Biochemist: The target is a metallopeptidase from a Candidatus Bathyarchaeota archaeon: MQNNFKSLVVQLILDGKTEEALERLAENYRVATPKLKIGLPKGRKRNVSGCYTPKKETISLLNSDVIKNPFVVLHEFYHHLRTHAVDKQHRGTEKNANKFALEFLREYEDTKRKVN

The starting design is a 94-residue minibinder: MLISLIFQMLYYALMFEFMKGSSKDEKLEVINKILDLANQFEKVAIKQNKKEMKKLVKEVIKLAKEMKKKDDPKKEIKQIKKLLKQIQKLVLSQ

In silico complex, binder last:
Amino acid sequence: MQNNFKSLVVQLILDGKTEEALERLAENYRVATPKLKIGLPKGRKRNVSGCYTPKKETISLLNSDVIKNPFVVLHEFYHHLRTHAVDKQHRGTEKNANKFALEFLREYEDTKRKVN
Amino acid sequence: MLISLIFQMLYYALMFEFMKGSSKDEKLEVINKILDLANQFEKVAIKQNKKEMKKLVKEVIKLAKEMKKKDDPKKEIKQIKKLLKQIQKLVLSQ
């Protein structure tokens, strides 16, 4: 399907192929593929479902349910992008991370509607 | 809109579950976010005549309102997570 990169990424995450999704994202945005870990770093405040550790270029996700949540995965990938200054909007606010994730989800929803 | 709403609600529900050390105001802000998203979900579910999704999200709304009244709403957030996972399955099966 044409013009469907964002939709493909969302589908991969929903299917549990999140490492593949991160590879595709990294290729598209011309950054190194971030590492993916289950479990939050020791000593991290426990009020998050995921986080990004820039020093290790690692996305850490709370559990296996979060691995299949495209909103969380894409939110954390945005922080990886911010660290590498690839996005035109380089303000690394939580608002911008949410906006990035929602653009992917909107594209996925649009593609699903066209197929139906 | 339903897909984006359900995943956002799941994100905030997970966040709340791990806010044990957070202030009352920070916890309330997250509950209000879940409630706002759930109200938006309900409106869309009604418009699209999604009766089972409407039923489930009404229970989420009820539980979120109950959480605002409690010091330690562990049972409520656990049930909201369960309901949101059921809604997620319905949304993705369409």

Where do they meet?

Structural biologist: Mostly along the binder's first helix. Its start sits against the target's Leu105, Tyr108 and Glu109, its middle over Asn69 to Val72, and its far end by the loop around Asn47. The binder's fourth helix reaches the target's Leu14 and Asp65. Every structure and outcome here is a computational prediction, with no assay behind it.

Biochemist: Take binder Met1 to Lys, Leu2 to Lys, Ser4 to His and Lys85 to His. The first three hydrogen-bond through their backbones to target Glu109, Ser4 also touches Leu105, and Lys85 forms a salt bridge with Asp65. What's the predicted effect on binding?

Structural biologist: Strongly negative. This mutant has no reliable pose. Crowding at position 4 or losing the salt bridge could contribute.

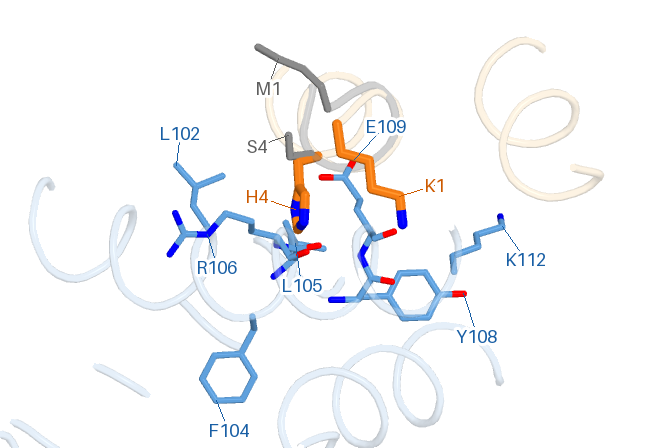
Ser4 to His and Met1 to Lys, overlaid on the earlier pose near Leu105 and Glu109, with old side chains gray, new ones orange and target residues blue. Here and below, any dashes link polar atoms that lie close in one sampled model; the description keeps to bonds found in a majority of the models.

Biochemist: Next, Ile3 to Val, Gln8 to Phe, Met15 to Ala and Phe18 to His. On the target, Ile3 meets Tyr108 and Glu109, Gln8 meets Phe71 and Leu102, Met15 grazes Asn47, and Phe18 rests on Leu62. Tighter or looser?

Structural biologist: Much looser, by prediction, with no dependable placement. Trimming nonpolar side chains may matter, but the replacements can't be separated.

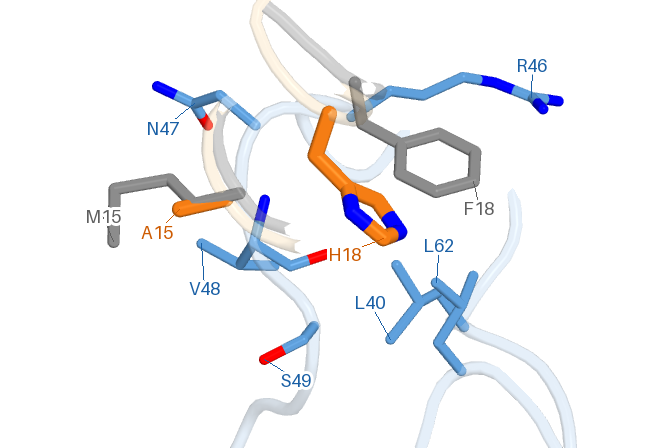
Phe18 to His and Met15 to Ala, overlaid on the earlier pose near target Asn47 and Leu62.

Biochemist: Suppose we have Phe18 to Leu, at target Leu62, and Ser22 to Phe, where the serine skims Asn47. Would that make a poorer binder?

Structural biologist: No, a better one in the model. Leu18 lies against target Asn47 and Val48, and Phe22 against Lys45 and Asn47, so the pair probably covers that loop more fully. This becomes the parent sequence.

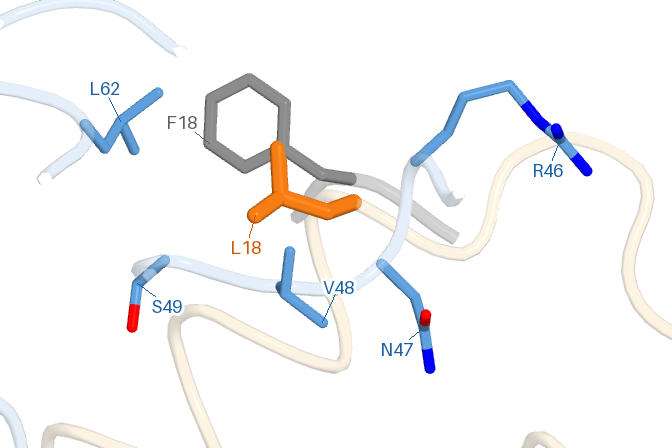
Phe18 to Leu beside target Asn47, Val48 and Leu62.

Biochemist: Are Tyr11 to Lys, Met15 to Gln, Gln48 to Glu and Gln94 to Asp favourable together? Tyr11 rests on target Phe71 and Val72, Met15 now on Asn47, Gln48 has no lasting contact, and Gln94 grazes Lys112.

Structural biologist: Yes, predicted favourable, and all are carried forward. Lys11 keeps tyrosine's partners, plausibly through its long hydrocarbon stem. Gln15 only brushes Asn47, Glu48 stays clear, and Asp94 skims Lys112 and Asn116. Binder Phe7 gains a backbone hydrogen bond to Asn69, though no single replacement can take credit.

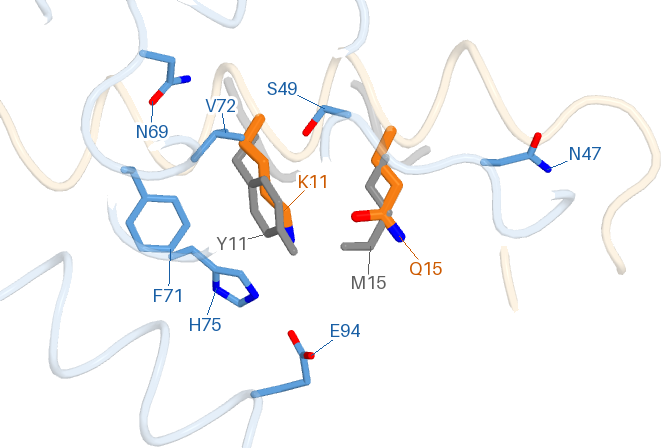
Tyr11 to Lys and Met15 to Gln near target Phe71, Val72 and Asn47.

Biochemist: What's the effect of Phe7 to Gln with Gln15 to Phe? Phe7 nestles against the target's Leu14, Asn69 and Pro70, while Gln15 brushes Asn47.

Structural biologist: Strongly negative, as computed, and the pose becomes uncertain. A polar amide probably suits that largely nonpolar patch badly, though Phe15 may contribute.

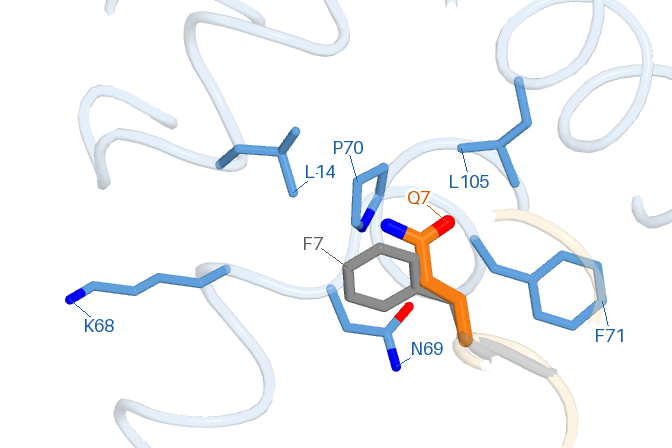
Phe7 to Gln, overlaid on the earlier pose near target Leu14, Asn69 and Pro70.

Biochemist: Tighter or looser after Ser4 to Ile and Phe22 to Ser? Ser4 touches target Leu105 and bonds to Glu109, and Phe22 leans on Asn47.

Structural biologist: Predicted far looser. Ile4 contacts Leu105 and Arg106 but loses the Glu109 backbone bond, while Ser22 hydrogen-bonds to Asn47. A bulky, branched residue may hold the start of the helix away.

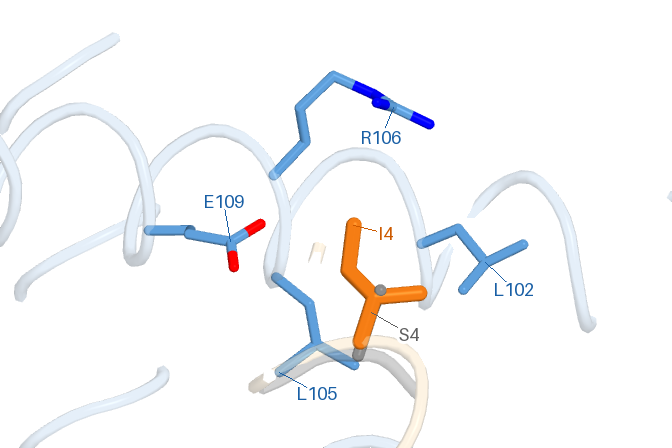
Ser4 to Ile near target Leu105, Arg106 and Glu109.

Biochemist: Suppose Phe7 to Leu, at the target's Leu14 and Pro70, comes with Lys11 to Arg, at Phe71 and Val72. A poorer binder?

Structural biologist: Yes, predicted poorer. Leu7 keeps Asn69 and Pro70 but trades target Leu14 for Leu105, and Arg11 keeps lysine's partners. The contacts don't settle which replacement costs more.

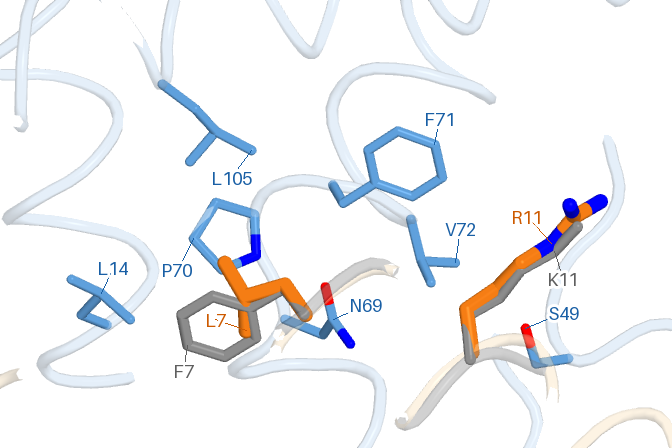
Phe7 to Leu and Lys11 to Arg near target Leu14, Pro70, Phe71 and Val72.

Biochemist: Is it favourable to combine Ser4 to Thr, Lys11 to Ala, Leu18 to Asn and Glu42 to Lys? Ser4 meets target Leu105 and Glu109, Lys11 meets Phe71 and Val72, Leu18 spans Asn47, Val48 and Leu62, and Glu42 has no regular partner.

Structural biologist: Neutral by prediction, so the parent sequence stays. Thr4 touches Leu102, Leu105 and Arg106 without the Glu109 bond. Ala11 hardly reaches the target, Asn18 keeps only Leu62, and Lys42 remains clear. Binder Gln15 settles onto Val48, perhaps offsetting the losses.

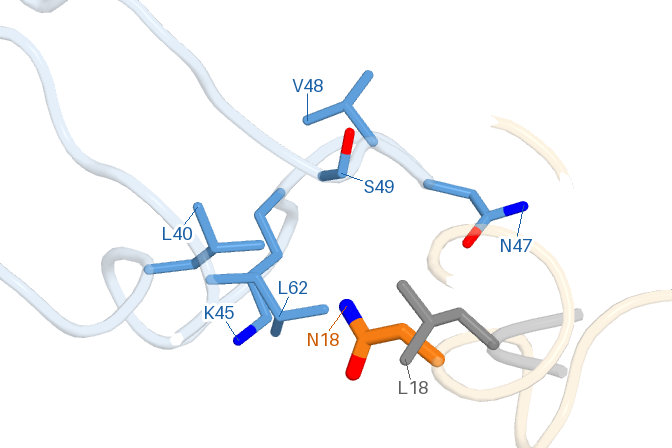
Leu18 to Asn near target Asn47, Val48 and Leu62.

Biochemist: What's the effect of Ser4 to Ala, Lys11 to His, Phe22 to Ser and Met53 to Gln? The first three sit at target Leu105, Phe71 and Asn47 respectively, and Met53 makes no steady contact.

Structural biologist: Neutral in the model, and not adopted. Ala4 preserves serine's contacts, His11 adds a hydrogen bond to Ser49, Ser22 bonds to Asn47, and Gln53 stays clear. Ser22 being tolerated here suggests that Ile4 was the earlier problem.

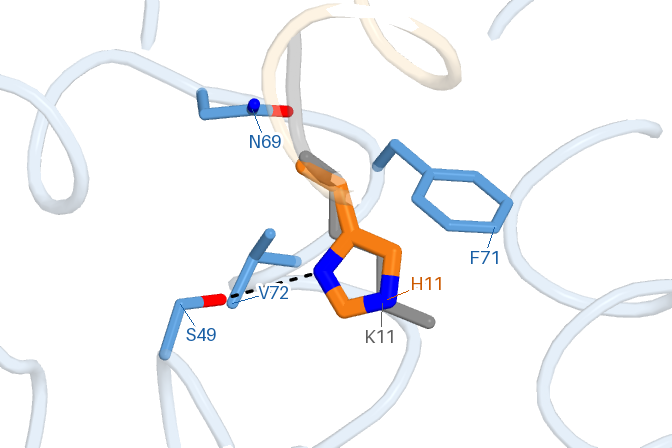
Lys11 to His near target Ser49, Phe71 and Val72.

Biochemist: Now Ser4 to Gln, Lys85 to Glu, Leu92 to Ala and Asp94 to Ala. On the target, Ser4 meets Leu105 and Glu109, Lys85 pairs with Asp65, Leu92 touches Leu14 and bonds through backbone to Lys112, and Asp94 skims Lys112. Tighter or looser?

Structural biologist: Predicted much looser, without a trustworthy pose. Glu85 would face another negative charge, Ala92 offers less nonpolar surface, and Gln4 may be too large.

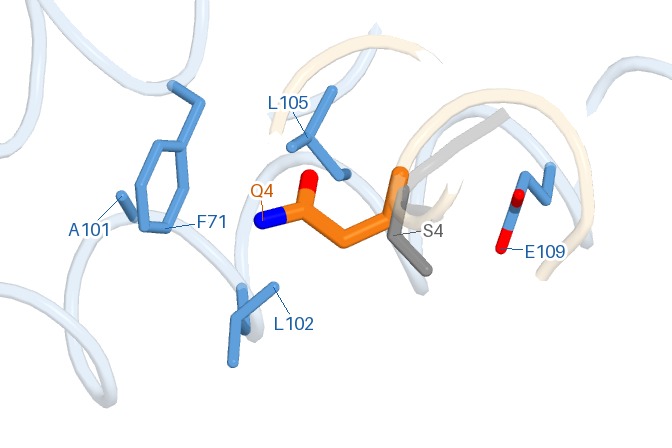
Ser4 to Gln, overlaid on the earlier pose near target Leu102, Leu105 and Glu109.

Biochemist: Suppose Met1 to Asp and Leu2 to Ala, where both backbones bond to target Glu109. Would binding suffer?

Structural biologist: Yes, it's expected to weaken. Both keep their bonds, but binder Ile3 and Ser4 lose theirs. The exposed amides at a helix's start suit a carboxylate, and Asp1 may repel Glu109 or compete for them.

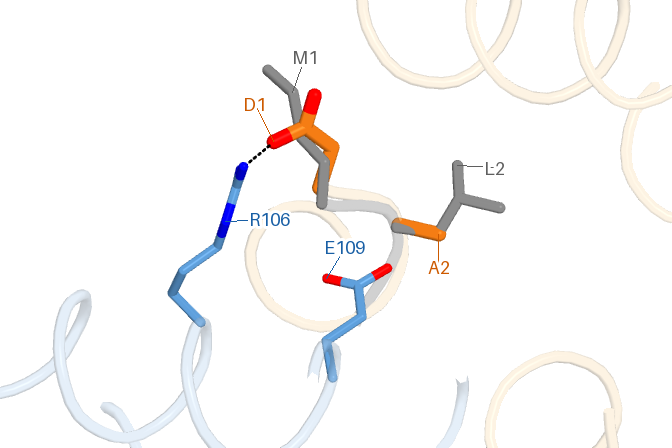
Met1 to Asp and Leu2 to Ala near target Arg106 and Glu109.

Biochemist: Is Ile3 to Leu with Ser4 to Thr favourable? They lie against target Tyr108 and Leu105 respectively, and both bond to Glu109.

Structural biologist: No, predicted strongly unfavourable. Leu3 keeps isoleucine's contacts, Thr4 touches Leu102 and Leu105 but loses Glu109, and binder Phe7 loses its Asn69 bond. Thr4 was tolerated in other company, so Leu3's shape, or the combination, may shift the helix.

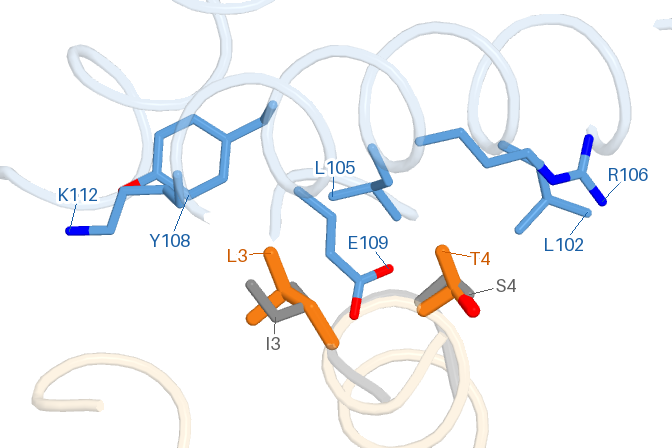
Ile3 to Leu and Ser4 to Thr near target Leu105, Tyr108 and Glu109.

Biochemist: What's the effect of Phe7 to Tyr and Lys11 to Ser, which currently cover target Leu14 and Asn69 through Val72?

Structural biologist: Strongly negative by prediction, with no convincing pose. Since a mutant with Ala11 held up, I suspect tyrosine's hydroxyl fits poorly against the nonpolar patch.

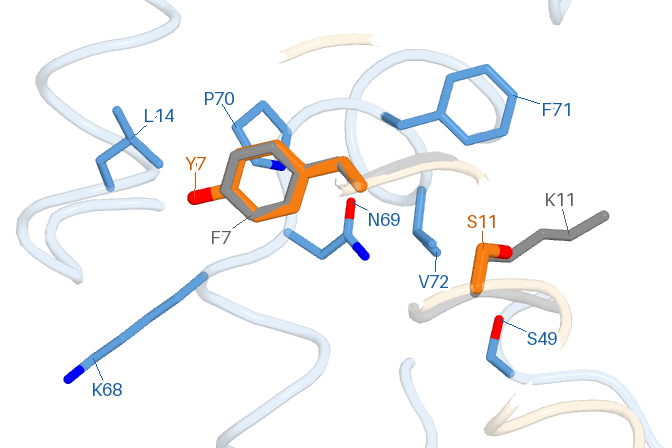
Phe7 to Tyr and Lys11 to Ser, overlaid on the earlier pose near target Leu14, Pro70 and Phe71.

Biochemist: Tighter or looser with Ile3 to Asn and binder Leu14 to Ile? Ile3 meets target Tyr108 and Glu109, and the leucine meets Ser49 and Leu62.

Structural biologist: Far looser, as modelled, and no pose is secure. Asn3 would offer Tyr108 little nonpolar surface, though Ile14's branching could also matter.

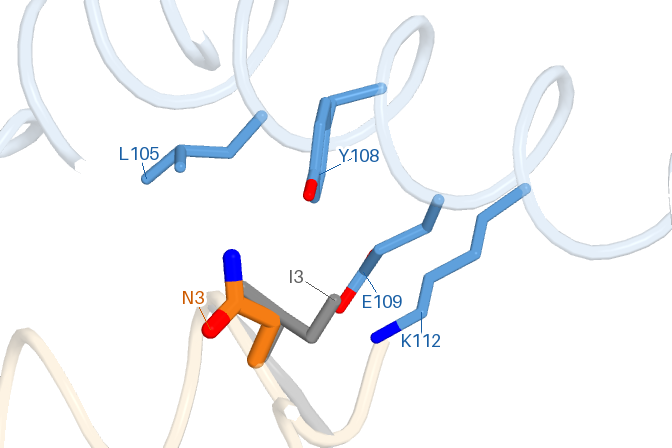
Ile3 to Asn, overlaid on the earlier pose near target Tyr108 and Glu109.

Biochemist: Suppose Phe7 to Leu, Gln15 to Phe, Leu18 to Met and Lys85 to Tyr. The old residues meet the target around Pro70, Asn47, Leu62 and Asp65 respectively. A poorer binder?

Structural biologist: Yes, predicted much poorer, with no reliable placement. Both mutants carrying Phe15 lose their pose, hinting at crowding by the target loop, but both also alter Phe7.

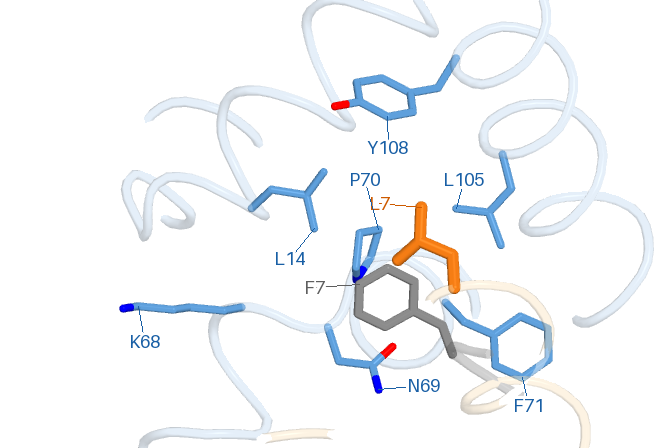
Phe7 to Leu near target Leu14, Asn69 and Pro70.

Biochemist: Is binder Leu14 to Phe with Leu18 to Asn favourable? The former touches target Ser49 and Leu62, the latter Asn47, Val48 and Leu62.

Structural biologist: Yes, favourable in the prediction, and it becomes the parent sequence. Phe14 reaches Asp65 and Val66, while Asn18 keeps Leu62. Binder Gln15 gains Val48 and a hydrogen bond to Asn47's backbone, Phe22 gains Arg46, and Ser4 loses its Glu109 bond. The ring probably fills new space while the shorter reach of Asn18 lets Gln15 approach the loop.

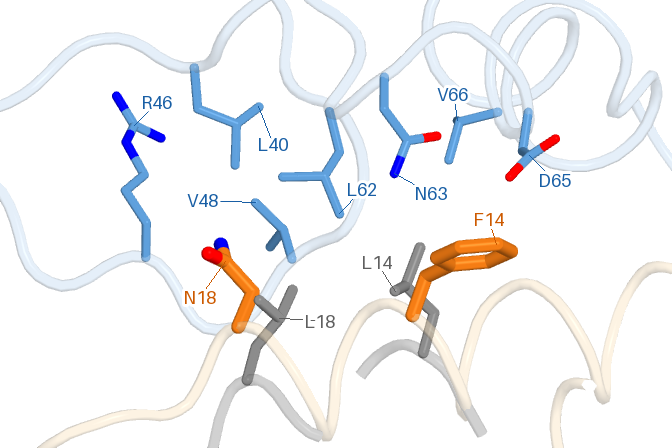
Leu14 to Phe and Leu18 to Asn near target Val48, Leu62, Asp65 and Val66.

Biochemist: What's the effect of Phe7 to Leu, Gln15 to Ala, Phe22 to Arg and Lys85 to His? Phe7 covers the target's Leu14 and Pro70, Gln15 bonds to Asn47, Phe22 spans Lys45 to Asn47, and Lys85 pairs with Asp65.

Structural biologist: Predicted neutral, so the parent sequence stands. Leu7 again trades target Leu14 for Leu105, Ala15 only grazes the loop, His85 loses the salt bridge, and binder Leu2 loses its Glu109 bond. Arg22 hydrogen-bonds to Lys45's backbone, which may compensate. Evidently Leu7 can be accommodated.

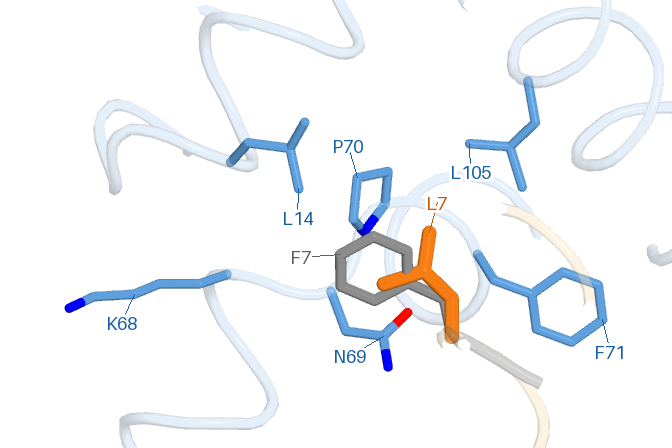
Phe7 to Leu near target Leu14, Pro70 and Leu105.

Biochemist: Which design is best overall?

Structural biologist: The one with Lys11, Phe14, Gln15, Asn18, Phe22, Glu48 and Asp94. It has a confident modelled interface and is predicted to bind far better than the start: MLISLIFQMLKYAFQFENMKGFSKDEKLEVINKILDLANQFEKVAIKENKKEMKKLVKEVIKLAKEMKKKDDPKKEIKQIKKLLKQIQKLVLSD

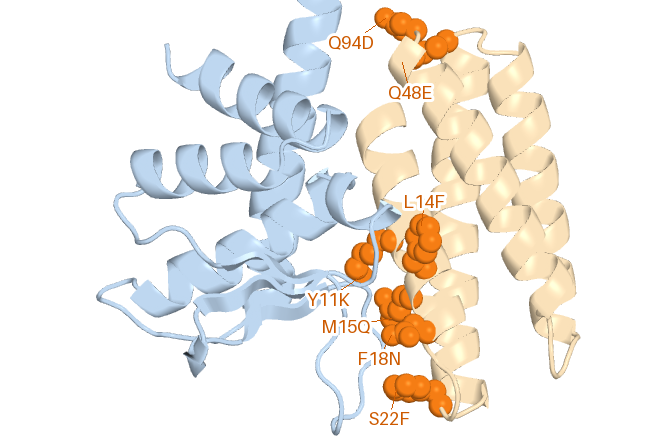
The final complex, with the target pale blue, the binder pale orange and side chains differing from the start as orange spheres.

Biochemist: So what does this target want?

Structural biologist: The predictions favour a helix whose opening backbone bonds to target Glu109, with Ile3 against Tyr108, a small residue at position 4, and nonpolar Phe7 against the target's Leu14 and Pro70. Further along, they favour Phe14 at Asp65 and Val66, together with Gln15, Asn18 and Phe22 around the Asn47 loop and Leu62. Binder positions 11 and 22 accept varied side chains. Lys85 and Leu92 add support from the fourth helix, although the salt bridge appears dispensable. With the caveat that replacements came in groups, the predictions discourage acid at positions 1 and 85, substitutes for Ile3, bulk at 4, polar groups at 7 and phenylalanine at 15.